# Shaping a nanobody against a polyhydroxyalkanoic acid synthase

The target is a protein annotated as a polyhydroxyalkanoic acid synthase, from unclassified Xanthomonadales. The sequence used here may be a single domain of it.

Target sequence: MATWTVSRSSNRPGGFWHDRRVRSQTGTTMSQISIIRKHDKSMKAAKSAVNKVAAAIAKKFSVEHQWEDNILHFSRSGVDGHIALSQGQVEVHVKLGFLLMFIREPVATEIERVLDKEFG

The site is a largely hydrophobic helical surface beside a strand and a loop, and the binder is a 122-residue nanobody.

Starting design: QVQLVESGGGLVQAGGSLRLSCAASGRTFDDLNFGWFRQAPGKERDIVAAILARSGKTYYADSVKGRFTISRDNAKNTVYLQMNSLKPEDTAVYYCNAAGVDGGGGDLIFSWGQGTQVTVSS

The two are predicted to dock like this:
């Protein structure tokens, strides 16, 4: 993979996206979103809230989603993520394709909005 | 969503030139970032060049800087990749990718074309 003068180093080491060159190790720069919130819900109520979050994310971002245990996975071309649910905590993790890194902040803000609506 | 159709690939001798086109259909062309990617047999799909919506800022892989130029023509809803001084290492299927947020509805767009083969012979 070509490297950017700034990005040879961008997400973690150096440059615009700090060249976490997945390809120098694996060779690909990725943009990630991680959001963590605490909750006081029972696990049953928390799963119901996650289903509502997942439905909103699916509508807005056109992702498919499915549960595996207490983790709801969602994906489409360019987006791969999950919502991990545990007692007292919910975590959302999303990996974005290269061209989506330039709009990472608006995407993260929308996910936070939906998450806070249901867990806030 | 947006539909992307690449064209302009083919067989060319080393040192030659080709221009790839990516025709986009949809009402949101002006708001989308575009990129050209390539995938050689047995390798991952790699970024070649990108051009951002609005600012028009461009990005190039180091291996193609000075030889390739990405551009966009918003009136024709088309993105181009001008490839000069081609090398055998440039042999790959070239894909157009579009990404952004639909200005009318705020929906996320991330779409690939079907690809066009570029083969550079020695």

Numbering runs sequentially along each chain, not by an antibody scheme. At the start, the binder's framework residues F37 and I47 rest against target F98, while L52 and Y59 in its CDR2 loop meet target F102. Its CDR3 loop covers target L99 and L100 and reaches F61 and R76 through G78.

Every structure and binding outcome here is computed rather than measured. Each trial makes one mutation in the current lead, the best design so far.

## CDR3 and the target's helices

Does V101->F disrupt the binder's association with the target?

Prediction: No, association is promoted. Valine at this CDR3 position only grazes target I103, whereas phenylalanine lies against target K60, F61, I103 and V107. The larger ring probably fills a hydrophobic space that valine cannot span. The pose shifts, and the backbones of binder G106 and L108 gain hydrogen bonds to target K60. This variant becomes the current lead.

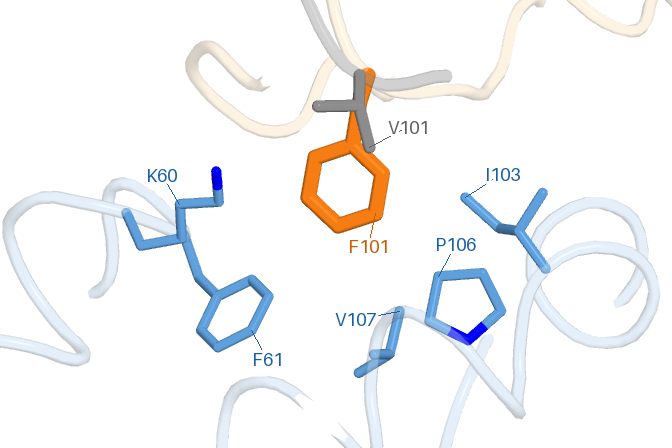
V101->F, with the old side chain in gray, the new one in orange, and target K60, F61, I103, P106 and V107 in blue. These views use one predicted model apiece and draw its polar contacts as dashes; the discussion ignores those that don't recur across predictions.

Would you expect D107->L to loosen this binder's hold on the target?

Prediction: No, it tightens it. The CDR3 aspartate makes only glancing contact with target K59, K60 and S62. Leucine settles against K60, plausibly using the hydrocarbon stretch that precedes a lysine's charged tip. As the pose adjusts, binder F101 also reaches target P106. The current lead now carries V101->F + D107->L.

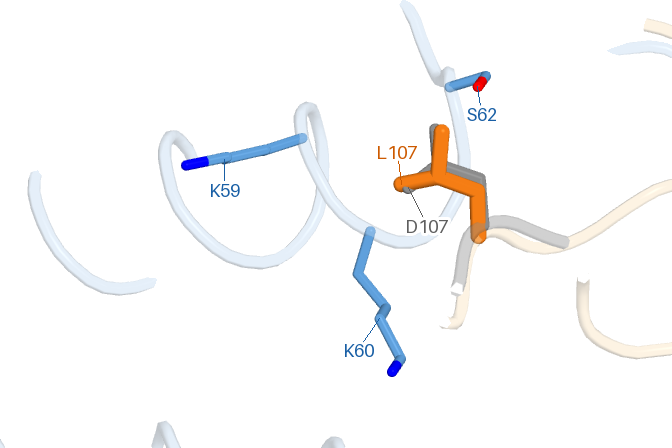
D107->L beside target K59, K60 and S62.

How would you characterise the impact of F101->D on the bound state?

Prediction: The bound state is greatly destabilised. The ring's contacts with target K60, F61, I103, P106 and V107 dwindle to a brush with I103. The binder shifts, and its G106 and L108 lose their hydrogen bonds to target K60. A short, charged side chain seems poorly suited to this greasy patch.

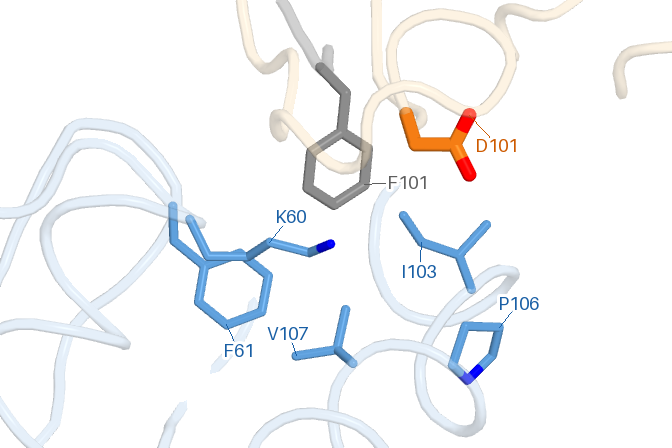
F101->D among target K60, F61, I103, P106 and V107.

## The base of CDR3 and neighbouring CDR1

Would N97->S help or hurt the interaction with the target?

Prediction: Hurt. Binder N97, at the beginning of CDR3, sits against target L99, which the shorter serine scarcely reaches. In the shifted pose, binder F37 loses target F98 and L99, and binder L108 loses target L100. Asparagine's extra length may help seat this whole face.

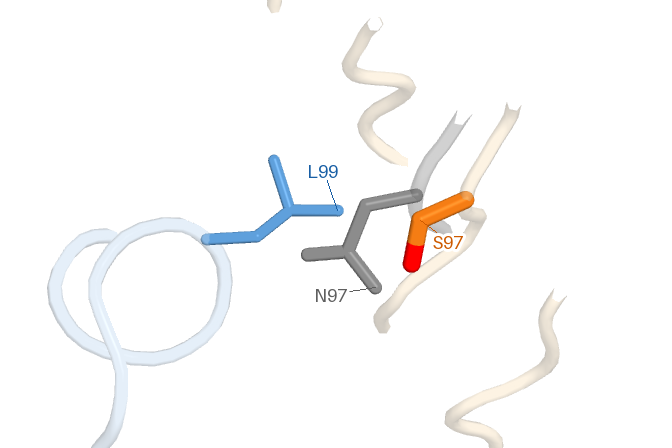
N97->S next to target L99.

Does F110->S reduce the binder's affinity for the target?

Prediction: Yes, modelled affinity drops sharply. Near the end of CDR3, F110 leans on target S77, G78 and L100 while its backbone hydrogen bonds to target R76. Serine keeps only that backbone bond. The pose moves and binder Y59 picks up target F98, apparently too little to replace what is lost.

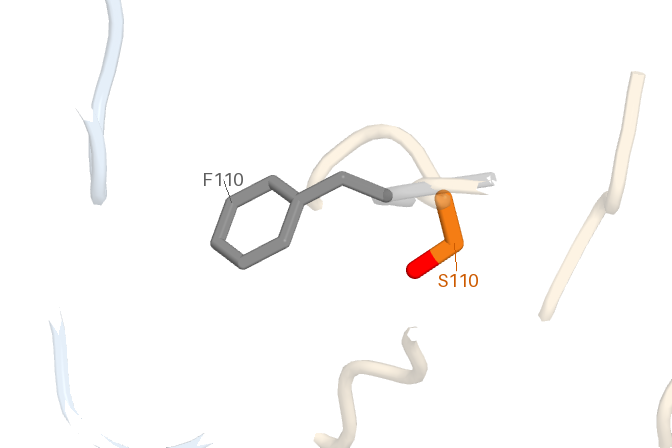
F110->S, with the old binder laid onto the new pose and no target residue close enough to draw.

Does F34->W disrupt the binder's association with the target?

Prediction: Yes, association is severely disrupted. Either ring at this CDR1 position only skims target L99, so the added bulk probably acts indirectly. The pose shifts and some contacts form, including binder A50 with target F98. However, binder F37, N97 and F101 lose their packing against target F98, L99 and K60, respectively.

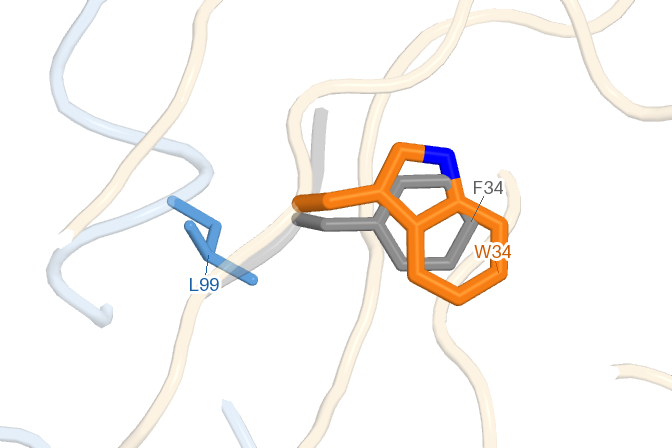
F34->W near target L99, with the old binder laid onto the new pose.

Would you expect N33->F to loosen this binder's hold on the target?

Prediction: Yes, it loosens considerably. N33 in CDR1 lies at the fringe of target L99, F102 and I103. Those hydrophobic neighbours might seem to invite a ring, but the variant has no reliable pose. Crowding is a possible cause, though there are no new contacts to check it against.

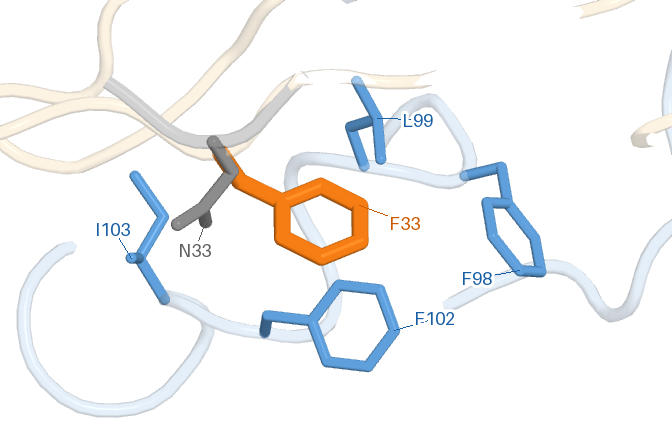
N33->F laid onto the earlier design's pose, with target F98, L99, F102 and I103.

## Along the CDR3 loop

How would you characterise the impact of F101->V on the bound state?

Prediction: The bound state is destabilised. Restoring valine trades the ring's broad packing for a faint contact with target I103. The pose shifts, and binder G106 loses its hydrogen bond to target K60. The ring evidently still matters with leucine at binder position 107.

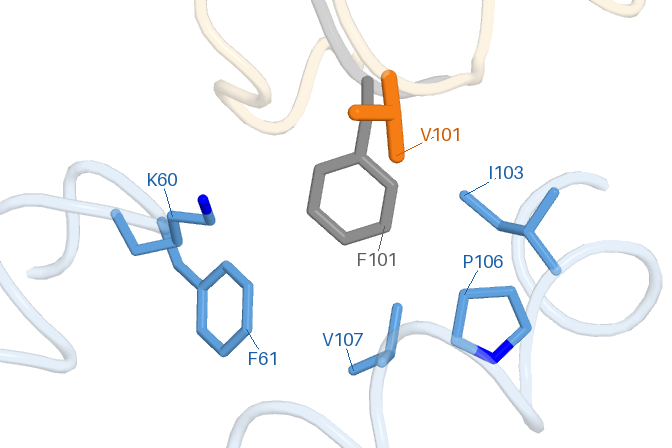
F101->V among target K60, F61, I103, P106 and V107.

Would G105->T help or hurt the interaction with the target?

Prediction: Neither, really. Binder G105 hardly meets target K60, and threonine finds no consistent partner. This part of the loop appears to have room for a side chain but little use for this one. The current lead keeps its glycine.

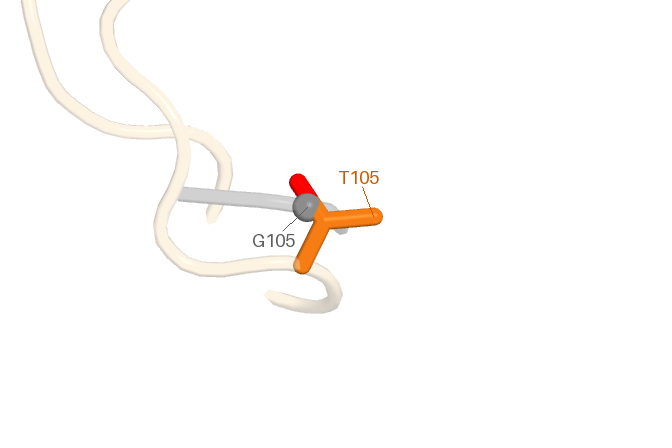
G105->T, with no target residue close enough to draw.

Does F101->R reduce the binder's affinity for the target?

Prediction: Yes, expected affinity is much lower. Arginine leaves the patch around target F61 and I103 and forms a salt bridge with target E105, with the binder in a different pose. That charge pair seems a poor exchange for the ring's hydrophobic packing.

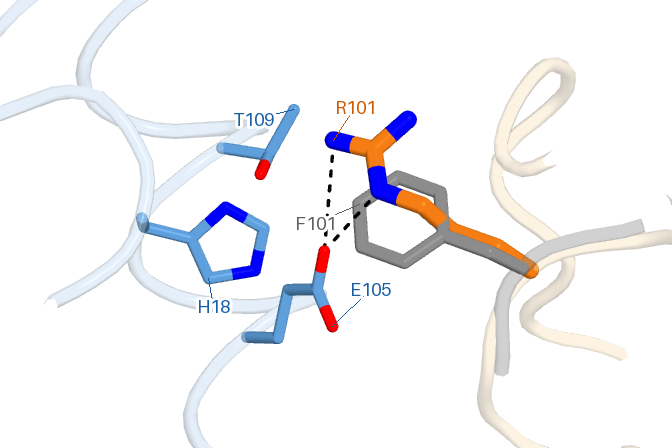
F101->R with target H18, E105 and T109, the old binder laid onto the new pose.

Does I109->L disrupt the binder's association with the target?

Prediction: Yes, association is disrupted. Binder I109 has only marginal contact with target R76 and L100, while leucine rests against L100 in a shifted pose. That looks like a gain, so the contacts do not explain this result.

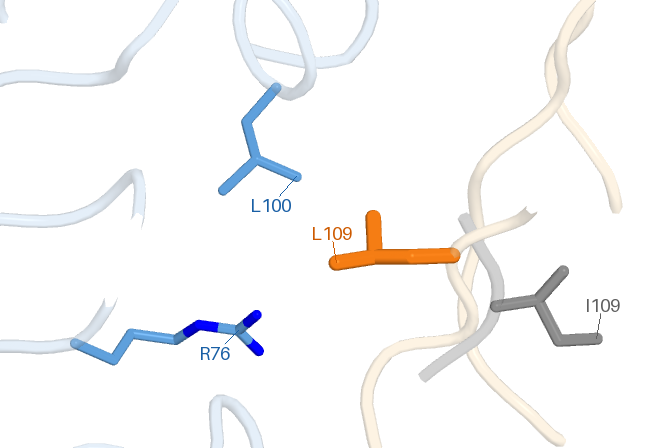
I109->L with target R76 and L100, the old binder laid onto the new pose.

Would you expect G100->F to loosen this binder's hold on the target?

Prediction: Yes, it loosens a great deal. Binder G100 lightly brushes target L100 and I103, and with phenylalanine there, no dependable pose emerges. Glycine takes little room and allows unusual backbone angles, and either property could matter right beside binder F101.

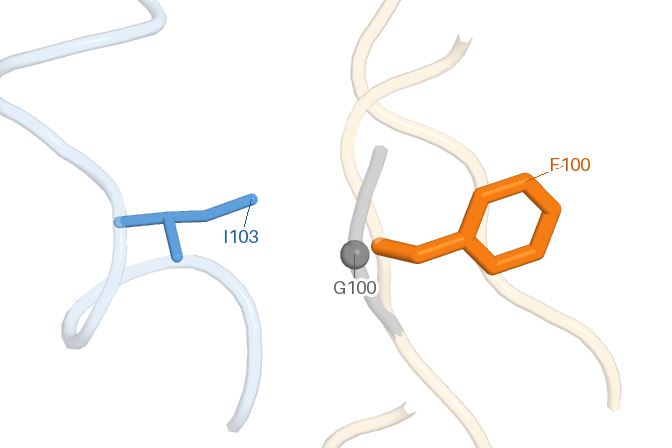
G100->F laid onto the earlier design's pose, beside target I103.

How would you characterise the impact of F110->R on the bound state?

Prediction: The bound state is destabilised. Arginine keeps contact with target L100 but gives up S77, G78 and the backbone bond to R76. It also brings a positive charge close to target R76, which probably repels it. As the pose shifts, target F102 passes from binder L52 and Y59 to binder F37 and I47.

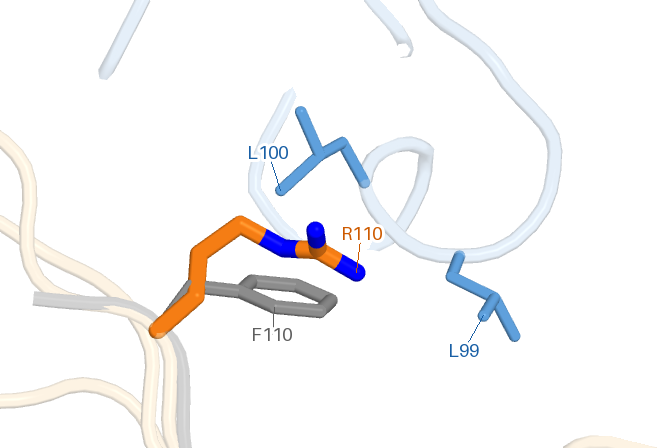
F110->R with target L99 and L100, the old binder laid onto the new pose.

## Around target L99, L100 and R76

Would G100->L help or hurt the interaction with the target?

Prediction: Hurt, and badly. Like glycine, leucine only grazes target L100 and I103, but nearby contacts rearrange. Binder F101 and G106 both lose their contacts with target K60, while gains include a backbone hydrogen bond from binder G103 to that lysine. The side chain may distort CDR3 without adding useful packing of its own.

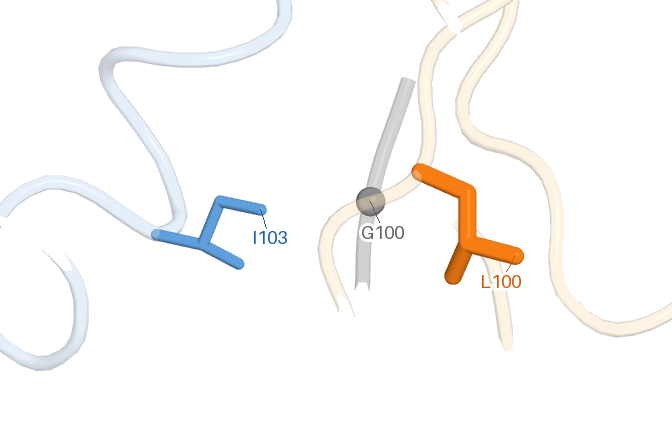
G100->L beside target I103.

Does G35->N reduce the binder's affinity for the target?

Prediction: Yes, computed affinity falls steeply. G35 in CDR1 sits just within reach of target L99, and the asparagine variant cannot be placed with confidence. Having no side chain here may be what leaves room for the target's leucine.

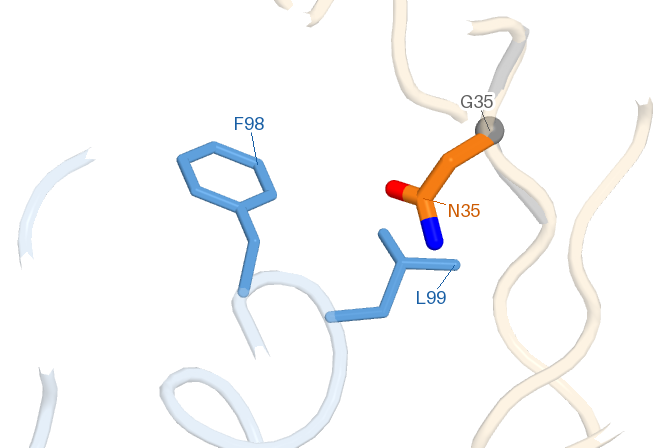
G35->N laid onto the earlier design's pose, with target F98 and L99.

Does F110->D disrupt the binder's association with the target?

Prediction: No, association is promoted. Aspartate gives up the ring's packing against target G78 and L100, but keeps the backbone bond to R76, stays against S77 and adds a hydrogen bond to it. In the shifted pose, binder N33 meets target L99 and hydrogen bonds to its backbone, while binder F37 loses L99.

Serine's poor showing suggests that polarity alone is not enough. Aspartate may have the reach to bond with target S77, and its charge may suit nearby R76, although no salt bridge appears. The mutation joins the current lead.

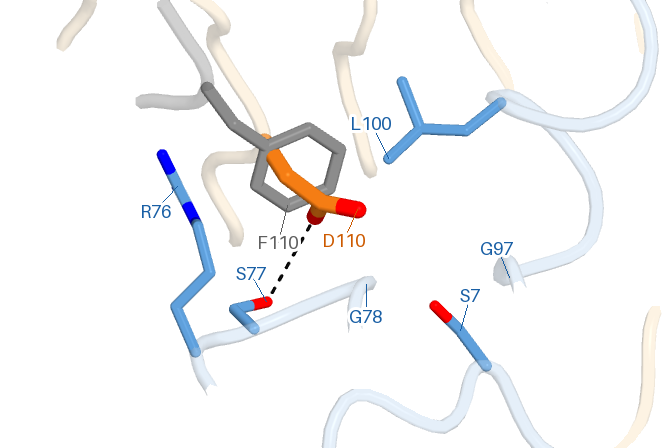
F110->D with target S7, R76, S77, G78, G97 and L100.

Would you expect G100->E to loosen this binder's hold on the target?

Prediction: Yes, it loosens dramatically. Glycine's light contact with target L100 and I103 gives way to a complex with no trustworthy pose. Aromatic, aliphatic and acidic replacements all fare poorly, which points to space or backbone shape more than to any one chemistry.

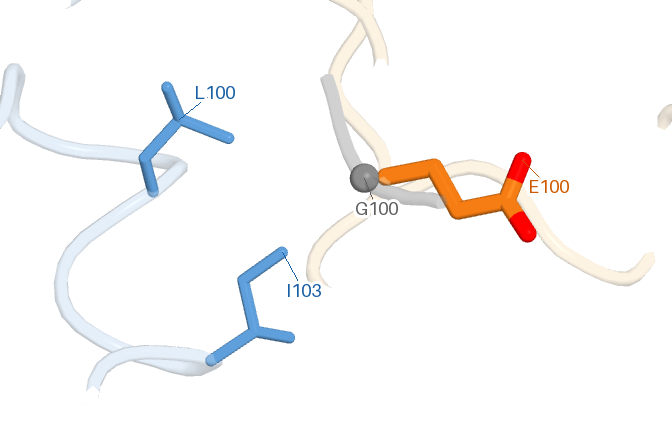
G100->E laid onto the earlier design's pose, with target L100 and I103.

How would you characterise the impact of L108->N on the bound state?

Prediction: The bound state is strongly destabilised. Binder L108 nestles against target F61 and L100, and its backbone hydrogen bonds to target K60 and R76. Asparagine, similar in size but polar, holds none of these steadily. The pose shifts, and although neighbours find new contacts, binder G106 and L107 let go of target K60. Leucine's packing probably holds the loop's backbone in place.

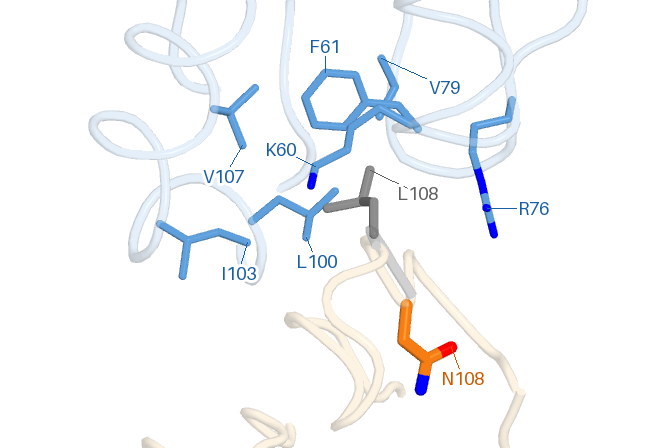
L108->N among target K60, F61, R76, V79, L100, I103 and V107.

## The whole interface

The best design overall is V101->F + D107->L + F110->D. It is predicted to bind far better than the starting nanobody, with moderate confidence in the modelled interface.

Final design: QVQLVESGGGLVQAGGSLRLSCAASGRTFDDLNFGWFRQAPGKERDIVAAILARSGKTYYADSVKGRFTISRDNAKNTVYLQMNSLKPEDTAVYYCNAAGFDGGGGLLIDSWGQGTQVTVSS

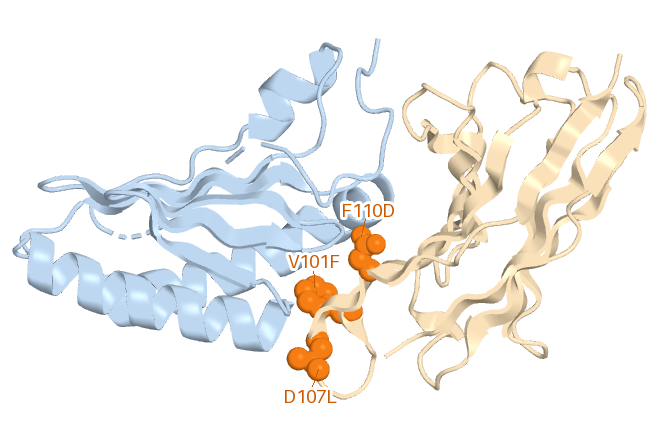
The whole final complex, with the target in pale blue, the binder in pale orange and the side chains that differ from the start as orange spheres.

The predictions favor a binder with two hydrophobic anchors in CDR3: phenylalanine at 101 against target K60, F61, I103, P106 and V107, and leucine at 108 against target F61 and L100. They prefer leucine to aspartate at binder 107, along target K60, and aspartate at binder 110, beside target R76 and S77. Around these, binder F37, I47, L52 and Y59 cover target F98 and F102, binder N33, N97 and A99 surround target L99, and binder W112 hydrogen bonds to target S77.

On the binder, they also favor keeping G35, G100 and I109. The changes to avoid are charged or smaller residues at 101, a polar residue at 108, serine at 97, serine or a positive charge at 110, and extra bulk at 33 or 34.